Mutations in a minibinder against a DUF402 domain-containing protein

The target was a DUF402 domain-containing protein from Bacillales.

Target sequence: MKRKFGDRANWRRISRRRFTCRYVESERFTGYITLYTIYNLKEPLWKTYGNHTYRIADKGYSWLQYFPENCHYIVTAMFNERQEIIQWYIDTCKIQGVTDQGVPWFDDLYLDVVVLSNGEVFLLDEDELDDALRRSDITTEDYNLATLTAKHLLHEIDAHQFPYFMMSLEHRKQLFENGEFRRKI

Starting binder: MEIEMRLVRGADGLEITYEEELDDDGGLTRARLELRLPRDASEAELRRVLRIAARFYRRVRRLARRR

The two are predicted to dock like this:
């Protein structure tokens, strides 16, 4: 089980970046919202889903991240340099927290759900979760938490009841390129 | 290396911004922290802001020692 940080400070590919973090309490979201903006990097990051390969990090790209309070998932809406949605990447997690520097983090439970801008949905890393259970790196309770969380996410996505699709598009429009909000959220 | 820290009062909530720039060898060349908080921030929020600033300085100092 690996701890991942919202500011990705150890990501050596990125040579220039901005990270903005805010705690939000609103009718539709409570938790941390962060924007990670890439100004310069050594080379683009590519990911393959199914038969297609996508750029998910390059100059001017931004990652709008949601750390919902008391939830076992993290939502990252990934935008290109024109602020157009590429994908939503949803990590399952055991716990979340905040560093002494105010950076949100989570303990990754392996399973990931990816929703592409065209609506295709992928469940990733089931084999890594199974391996982790076999090696006793996670408990049966951790395994069940990951699988039940992913099942719930997939159900909400299929039923068109996943609020982060519209919310993230609205929030990205309300942000300046540098991550400052143009209005209160 | 350039280091900047900025505190802004009058925001509608606590907002933390980090900017970092690295050279080709992974050495830190620029680091910026901006902390935005409301004018009526509580004592607890102010203590948190001071801890964040102190941690930022320690991190920058650690990274600068690699040079």
């Amino acid at each position: 089980m690996k701890r991942k940080f919202g500011d990705r400070a150890n990501w050596r590919r990125i040579s220039r970046r901005r990270f903005t973090c805010r705690y939000v309490e609103s009718e539709r979201f409570t938790g941390y919202i962060t924007l990670y903006t890439i100004y310069n990097l050594k080379e683009p990051l590519w990911k393959t889903y199914g038969n297609h390969t996508y750029r998910i990090a390059d100059k001017g790209y931004s990652w709008l991240q949601y750390f919902p309070e008391n939830c076992h998932y993290i939502v990252t809406a990934m935008f290109n340099e024109r602020q157009e949605i590429i994908q939503w990447y949803i990590d399952t997690c055991k716990i979340q927290g905040v560093t002494d520097q105010g950076v949100p983090w989570f303990d990754d439970l392996y399973l990931d759900v990816v929703v592409l801008s065209n609506g295709e949905v992928f469940l990733l890393d089931e084999d890594e979760l199974d391996d982790a259970l076999r090696r006793s790196d996670i408990t049966t309770e951790d395994y069940n938490l990951a699988t039940l969380t992913a099942k719930h996410l997939l159900h909400e996505i299929d039923a068109h009841q996943f609020p982060y699709f519209m919310m993230s598009l609205e929030h990205r429009k309300q942000l300046f390129e540098n991550g400052e909000f143009r209005r209160k959220i | 290396m350039e280091i900047e820290m900025r505190l802004v009062r009058g925001a509608d909530g606590l907002e933390i911004t980090y900017e970092e720039e690295l050279d080709d060898d992974g050495g830190l060349t620029r680091a910026r922290l901006e902390l935005r908080l409301p004018r009526d921030a509580s004592e607890a929020e102010l203590r948190r802001v001071l801890r964040i600033a102190a941690r930022f300085y320690r991190r920058v100092r650690r990274l600068a020692r690699r040079r």

All structures and binding outcomes here were computed, and none was measured in an assay.

1. Together, p.Glu15Gln and p.Glu21Leu rendered the binder less potent in predicted binding than the starting design, which remained the reference. In the binder's second strand, Gln15 kept glutamate's contact with target Thr20 and added Arg22. Leu21 still lay against target Arg16, but removing an acid beside that arginine may have been costly.

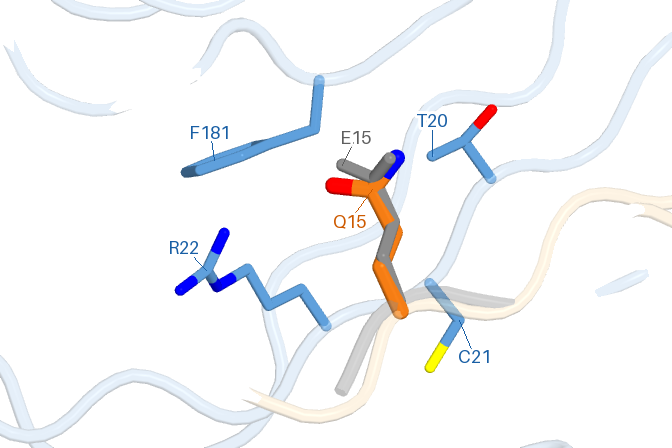
Binder p.Glu15Gln near target Thr20, Arg22 and Phe181, with the old side chain gray, the new one orange and target residues blue. These views use one predicted model apiece and draw its polar contacts as dashes; the text goes by what most predictions agree on, which may be fewer bonds.

2. When introduced into the reference, p.Thr17Tyr and p.Tyr18Gln greatly impaired predicted binding and were dropped. Binder Thr17 had hydrogen-bonded to target Thr20, while Tyr18 had paired with the backbone of target Phe19 and bonded to that of Gln101. The mutant could not be placed reliably, so its contacts offered no explanation.

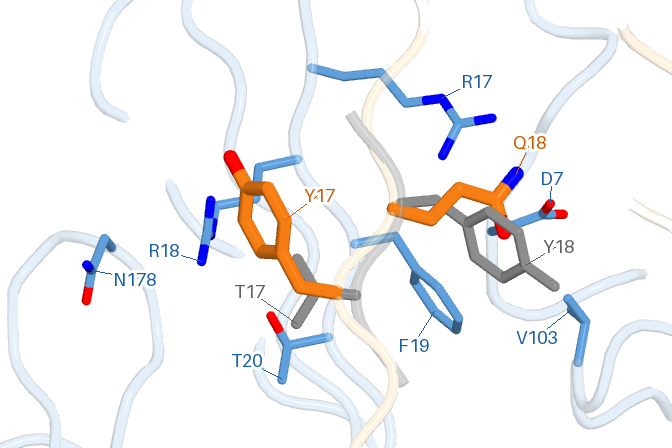
Binder p.Thr17Tyr and p.Tyr18Gln, overlaid on the reference pose, near target Arg17, Arg18, Phe19 and Thr20.

3. Applied to the reference, p.Glu15Lys, p.Arg32Asp and p.Arg55Glu strongly disfavored modelled binding and were discarded. Binder Lys15 gained a salt bridge to target Glu180, and Asp32, in the third strand, shed a like-charge approach to target Arg18. In the helix, however, Glu55 turned a salt bridge with target Asp100 into a probable repulsion.

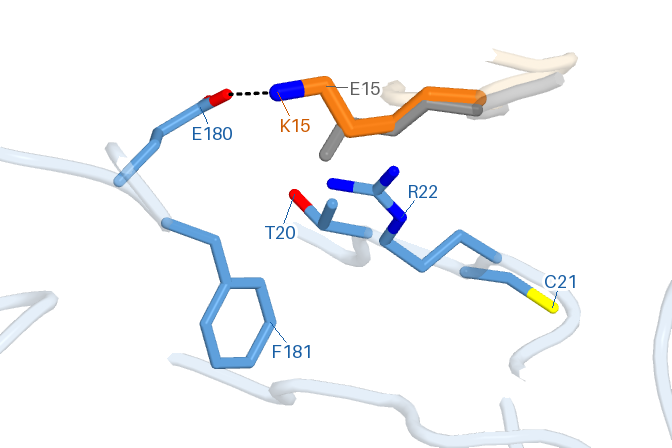
Binder p.Glu15Lys near target Thr20, Arg22 and Glu180.

4. The pair p.Glu15Gln and p.Leu63Arg made the binder more potent in the predictions and gave a new reference. Binder Gln15 again reached target Arg22, while helix position 63 had no stable contact with either side chain. Since Gln15 also appeared in mutant 1, the difference presumably lay in keeping Glu21, adding Arg63, or both.

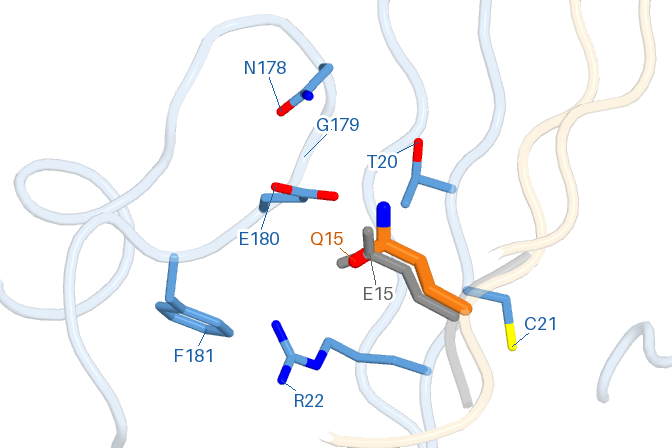
Binder p.Glu15Gln near target Thr20, Arg22, Glu180 and Phe181.

5. Introducing p.Tyr18Ser, p.Leu22Gln and p.Phe56Tyr improved predicted binding, and this mutant became the reference. Binder Ser18 gave up tyrosine's packing against target Phe19 and Val103 but hydrogen-bonded to Arg17. Gln22 added bonds to the backbone of target Trp11 and Ile14, which a leucine side chain cannot make. Both retained their strand pairing, and helix position 56 still only grazed target Gln101. The new polar contacts plausibly outweighed the lost packing.

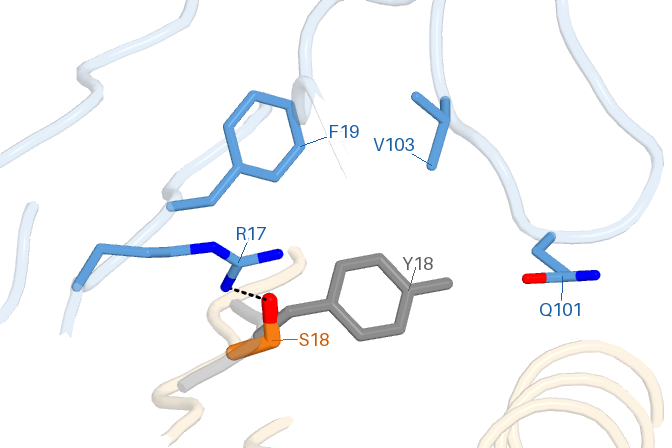
Binder p.Tyr18Ser near target Arg17, Phe19 and Val103.

6. On this reference, p.Gln15Phe, p.Arg36Ala and p.Arg59Tyr were essentially binding-neutral in the model and were not kept. Binder Phe15 exchanged a hydrogen bond to target Arg22 for broader packing that reached Gly179 and Glu180. Ala36, in the third strand, lost a salt bridge to target Glu180. In the helix, Tyr59 lost one to target Asp7 but escaped the like charge of Arg17. Gains and losses may have cancelled.

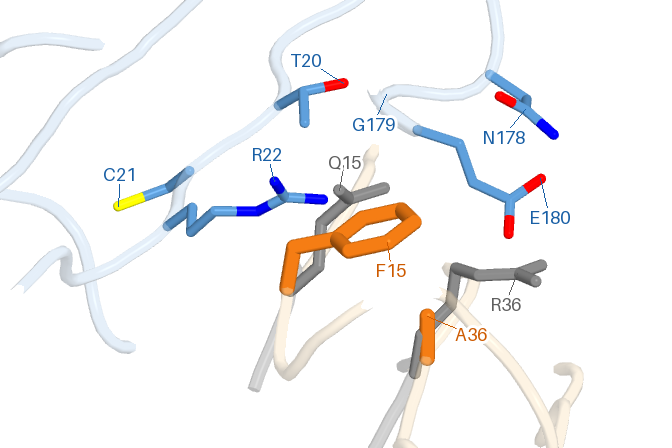
Binder p.Gln15Phe and p.Arg36Ala near target Thr20, Arg22, Gly179 and Glu180.

7. Combining p.Ser18Phe, p.Gln22Asn and p.Asp24Tyr left the binder less potent, as predicted, and the reference stood. Binder Phe18 restored aromatic packing but lost the hydrogen bonds to target Arg17. The shorter Asn22 no longer reached the backbone of target Trp11 and Ile14, and loop residue Tyr24 only brushed target Lys42, which Asp24 had engaged. This again suggested that the polar contacts mattered.

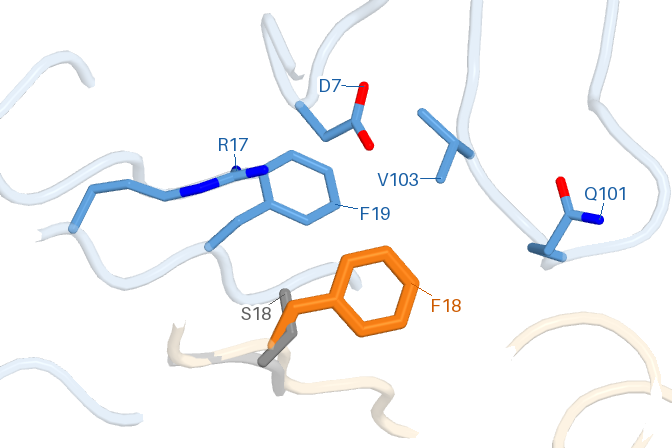
Binder p.Ser18Phe near target Asp7, Arg17, Phe19 and Val103.

8. When introduced together, p.Arg55Thr and p.Arg63Leu had little effect on computed binding and were set aside. Binder Thr55 stayed against target Asp100 and Gln101 without the salt bridge. Leu63 lost a hydrogen bond that Arg63 made, in this reference, to the backbone of target Ala9. Neither bond appeared essential.

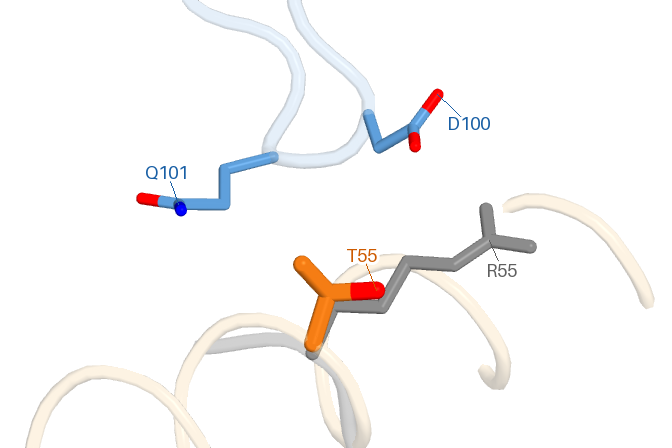
Binder p.Arg55Thr beside target Asp100 and Gln101.

9. Applied to the reference, p.Glu20Lys and p.Arg55Lys heavily disfavored predicted binding and were dropped. Binder Lys20 kept its backbone pairing with target Arg17 but replaced a salt bridge with opposed positive charges. Lys55 preserved the bridge to target Asp100, though it lost contact with Gln101. The charge reversal was the likelier cause.

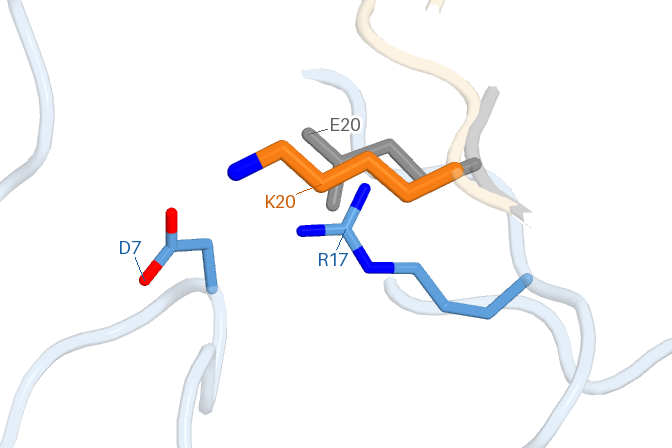
Binder p.Glu20Lys near target Asp7 and Arg17.

10. The set p.Glu19Arg, p.Asp24Tyr and p.Arg59Gln rendered the binder far less potent in the model and was discarded. Binder Glu19 had formed a salt bridge with target Arg18, Asp24 had met target Lys42, and Arg59 had engaged target Asp7 and Gln101. No dependable pose emerged, so repulsion between binder Arg19 and target Arg18 remained a conjecture.

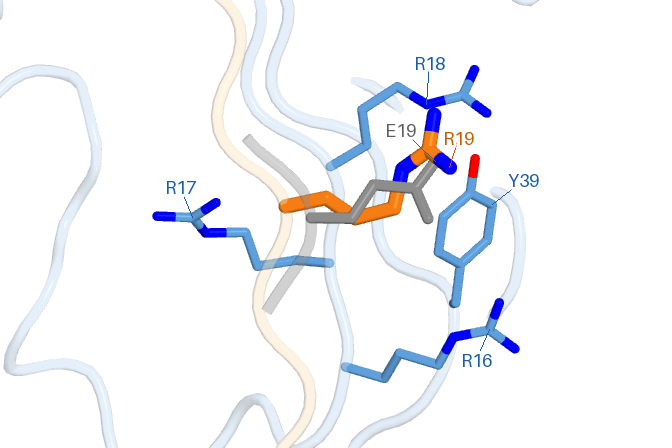
Binder p.Glu19Arg, overlaid on the reference pose, near target Arg16, Arg18 and Tyr39.

11. Introducing p.Glu19Asp, p.Arg36Met and p.Arg55Met left predicted binding about the same, and the reference was retained. Binder Asp19 preserved the salt bridge to target Arg18, suggesting that charge mattered more than length there. Met36 traded its bridge to target Glu180 for contact with Arg183, and Met55 rested on target Asp100 and Gln101 without a charge.

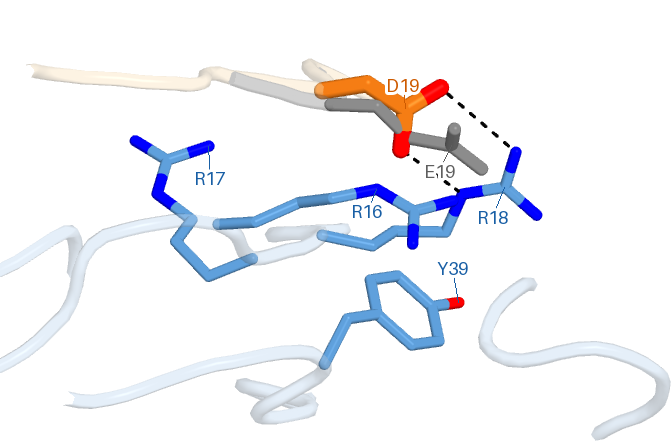
Binder p.Glu19Asp near target Arg16, Arg18 and Tyr39.

12. Applied together, p.Gly13Ala, p.Val49Ala and p.Arg55Ala favored modelled binding and gave a new reference. Binder Ala55 still touched target Asp100 and Gln101, without the salt bridge. Loop position 13 remained marginal to target Arg22, and helix position 49 had no lasting contact before or after. Elsewhere, binder Thr17 gained packing with target Thr20, and Arg63 with target Ala9. The mutated residues' own contacts did not explain the gain.

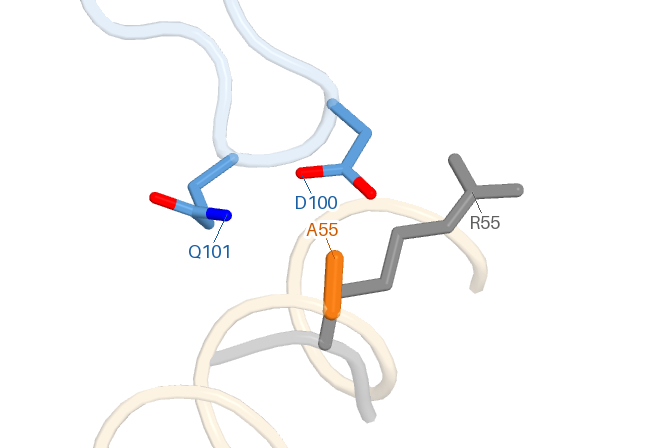
Binder p.Arg55Ala beside target Asp100 and Gln101.

13. With p.Ala13Leu, p.Leu14Ile and p.Gln15Arg, the binder was predicted to be less potent, and the reference stood. Both loop positions stayed peripheral. Binder Arg15 gained a salt bridge to target Glu180, but brought its charge near Arg22 and lost glutamine's contacts with Phe181 and the Arg182 backbone. Binder Asp12 also lost its bridge to target Arg22. As in mutant 3, reaching Glu180 was not enough.

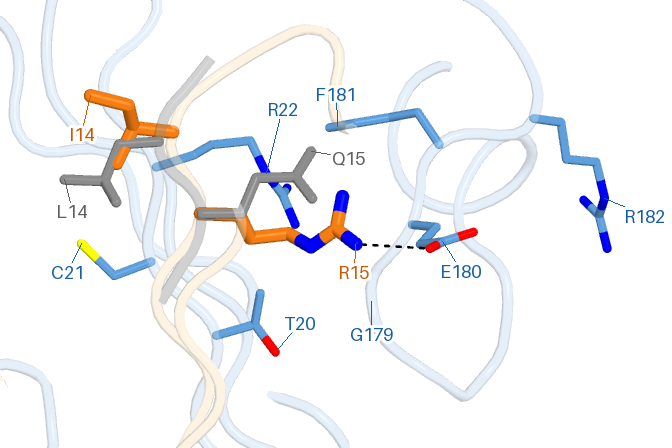
Binder p.Gln15Arg and p.Leu14Ile near target Arg22, Glu180, Phe181 and Arg182.

14. When introduced into the reference, p.Leu14Ile and p.Glu20Tyr impaired computed binding and were not kept. Binder Ile14 made only glancing contacts, as leucine had. Tyr20 still paired with target Arg17 and added a hydrogen bond to the Ala9 backbone, which apparently did not make up for the lost salt bridge.

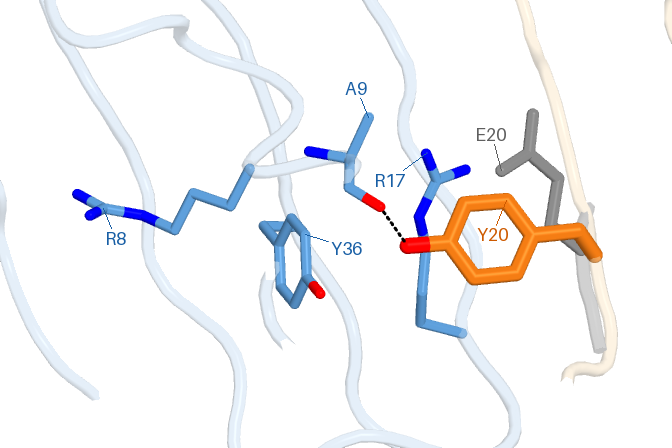
Binder p.Glu20Tyr near target Ala9 and Arg17.

15. Applied to the reference, p.Asp12Leu and p.Glu20Met disfavored predicted binding and were dropped. Binder Asp12, in a loop, had formed a salt bridge with target Arg22 and hydrogen bonds to the backbone of Arg183 and Ile185, whereas Leu12 merely leaned on Arg183. Met20 kept its packing against target Arg17 but not the salt bridge. Either lost acid could have been responsible.

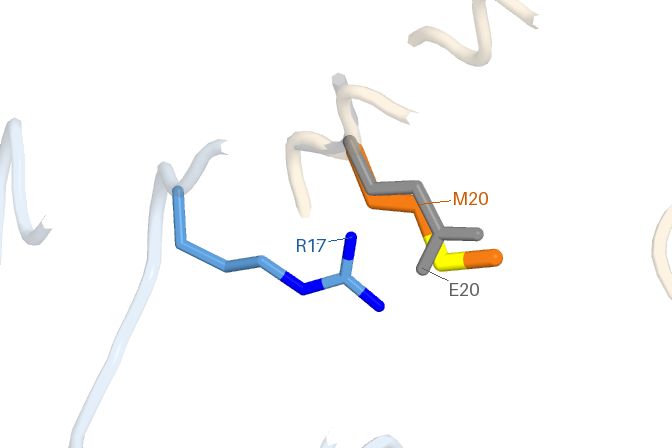
Binder p.Glu20Met beside target Arg17.

16. The mutations p.Ala13Ser, p.Ser18Thr and p.Arg59Tyr made the binder neither more nor less potent in the predictions and were set aside. Binder Thr18 retained a hydrogen bond to target Arg17, consistent with a small hydroxyl side chain suiting this site. Tyr59 swapped a hydrogen bond to target Gln101 for added packing against Ala9, and Ser13 stayed peripheral.

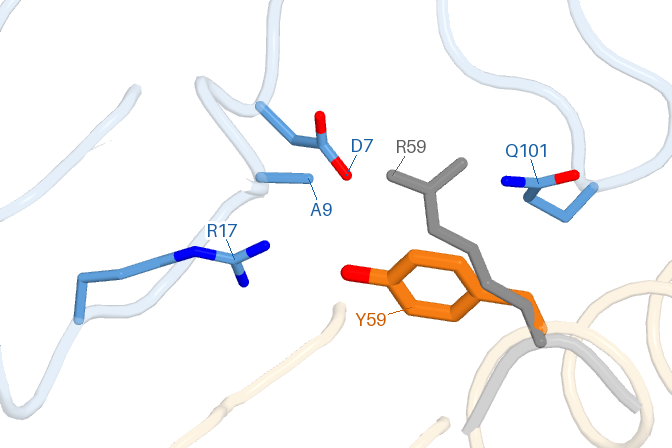
Binder p.Arg59Tyr near target Ala9, Arg17 and Gln101.

17. Introducing p.Ala11Gly and p.Gln22Arg had no appreciable effect on modelled binding, and the reference was kept. Loop residue Gly11 lost alanine's contact with target Arg183. Binder Arg22 kept the pairing with target Ser15 and bonded to the backbone of Ala9 instead of Trp11 and Ile14, so another long hydrogen-bond donor seemed acceptable.

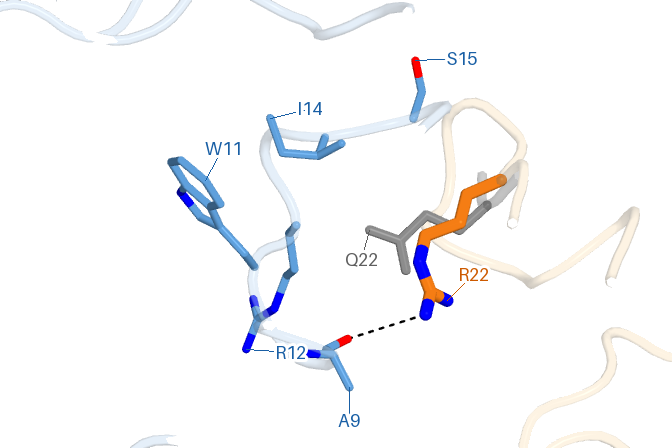
Binder p.Gln22Arg near target Ala9, Trp11, Ile14 and Ser15.

Mutant 12 was the best design overall, with a confidently modelled interface and far better predicted binding than the start. It carried p.Gly13Ala, p.Glu15Gln, p.Tyr18Ser, p.Leu22Gln, p.Val49Ala, p.Arg55Ala, p.Phe56Tyr and p.Leu63Arg.

Final binder: MEIEMRLVRGADALQITSEEEQDDDGGLTRARLELRLPRDASEAELRRALRIAAAYYRRVRRRARRR

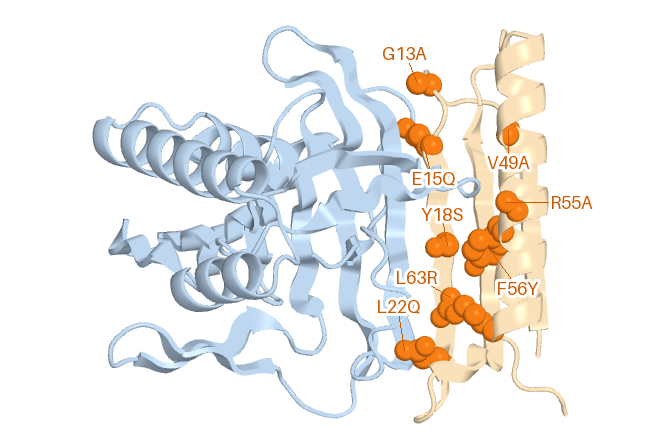
The final complex, with the target pale blue, the binder pale orange and side chains that differ from the start as orange spheres.

The predictions favored a binder strand that paired, through positions 16, 18, 20 and 22, with target Cys21, Phe19, Arg17 and Ser15. Because that target strand is rich in arginine, they favored acids at binder positions 19, 20 and 21, facing target Arg18, Arg17 and Arg16. The evidence was most consistent at 20, although no mutation was tested alone. They also favored keeping binder Asp12 and Thr17, with an uncharged residue at 15, serine or threonine at 18, and a long hydrogen-bond donor at 22. The binder helix covered target Asp100 and Gln101, where an uncharged side chain at 55 sufficed. The changes to avoid, each seen only alongside others, were positive charge at binder positions 15, 19 or 20, loss of the acids at 12, 20 or 21, an acid at 55, and tyrosine at 17 or 24.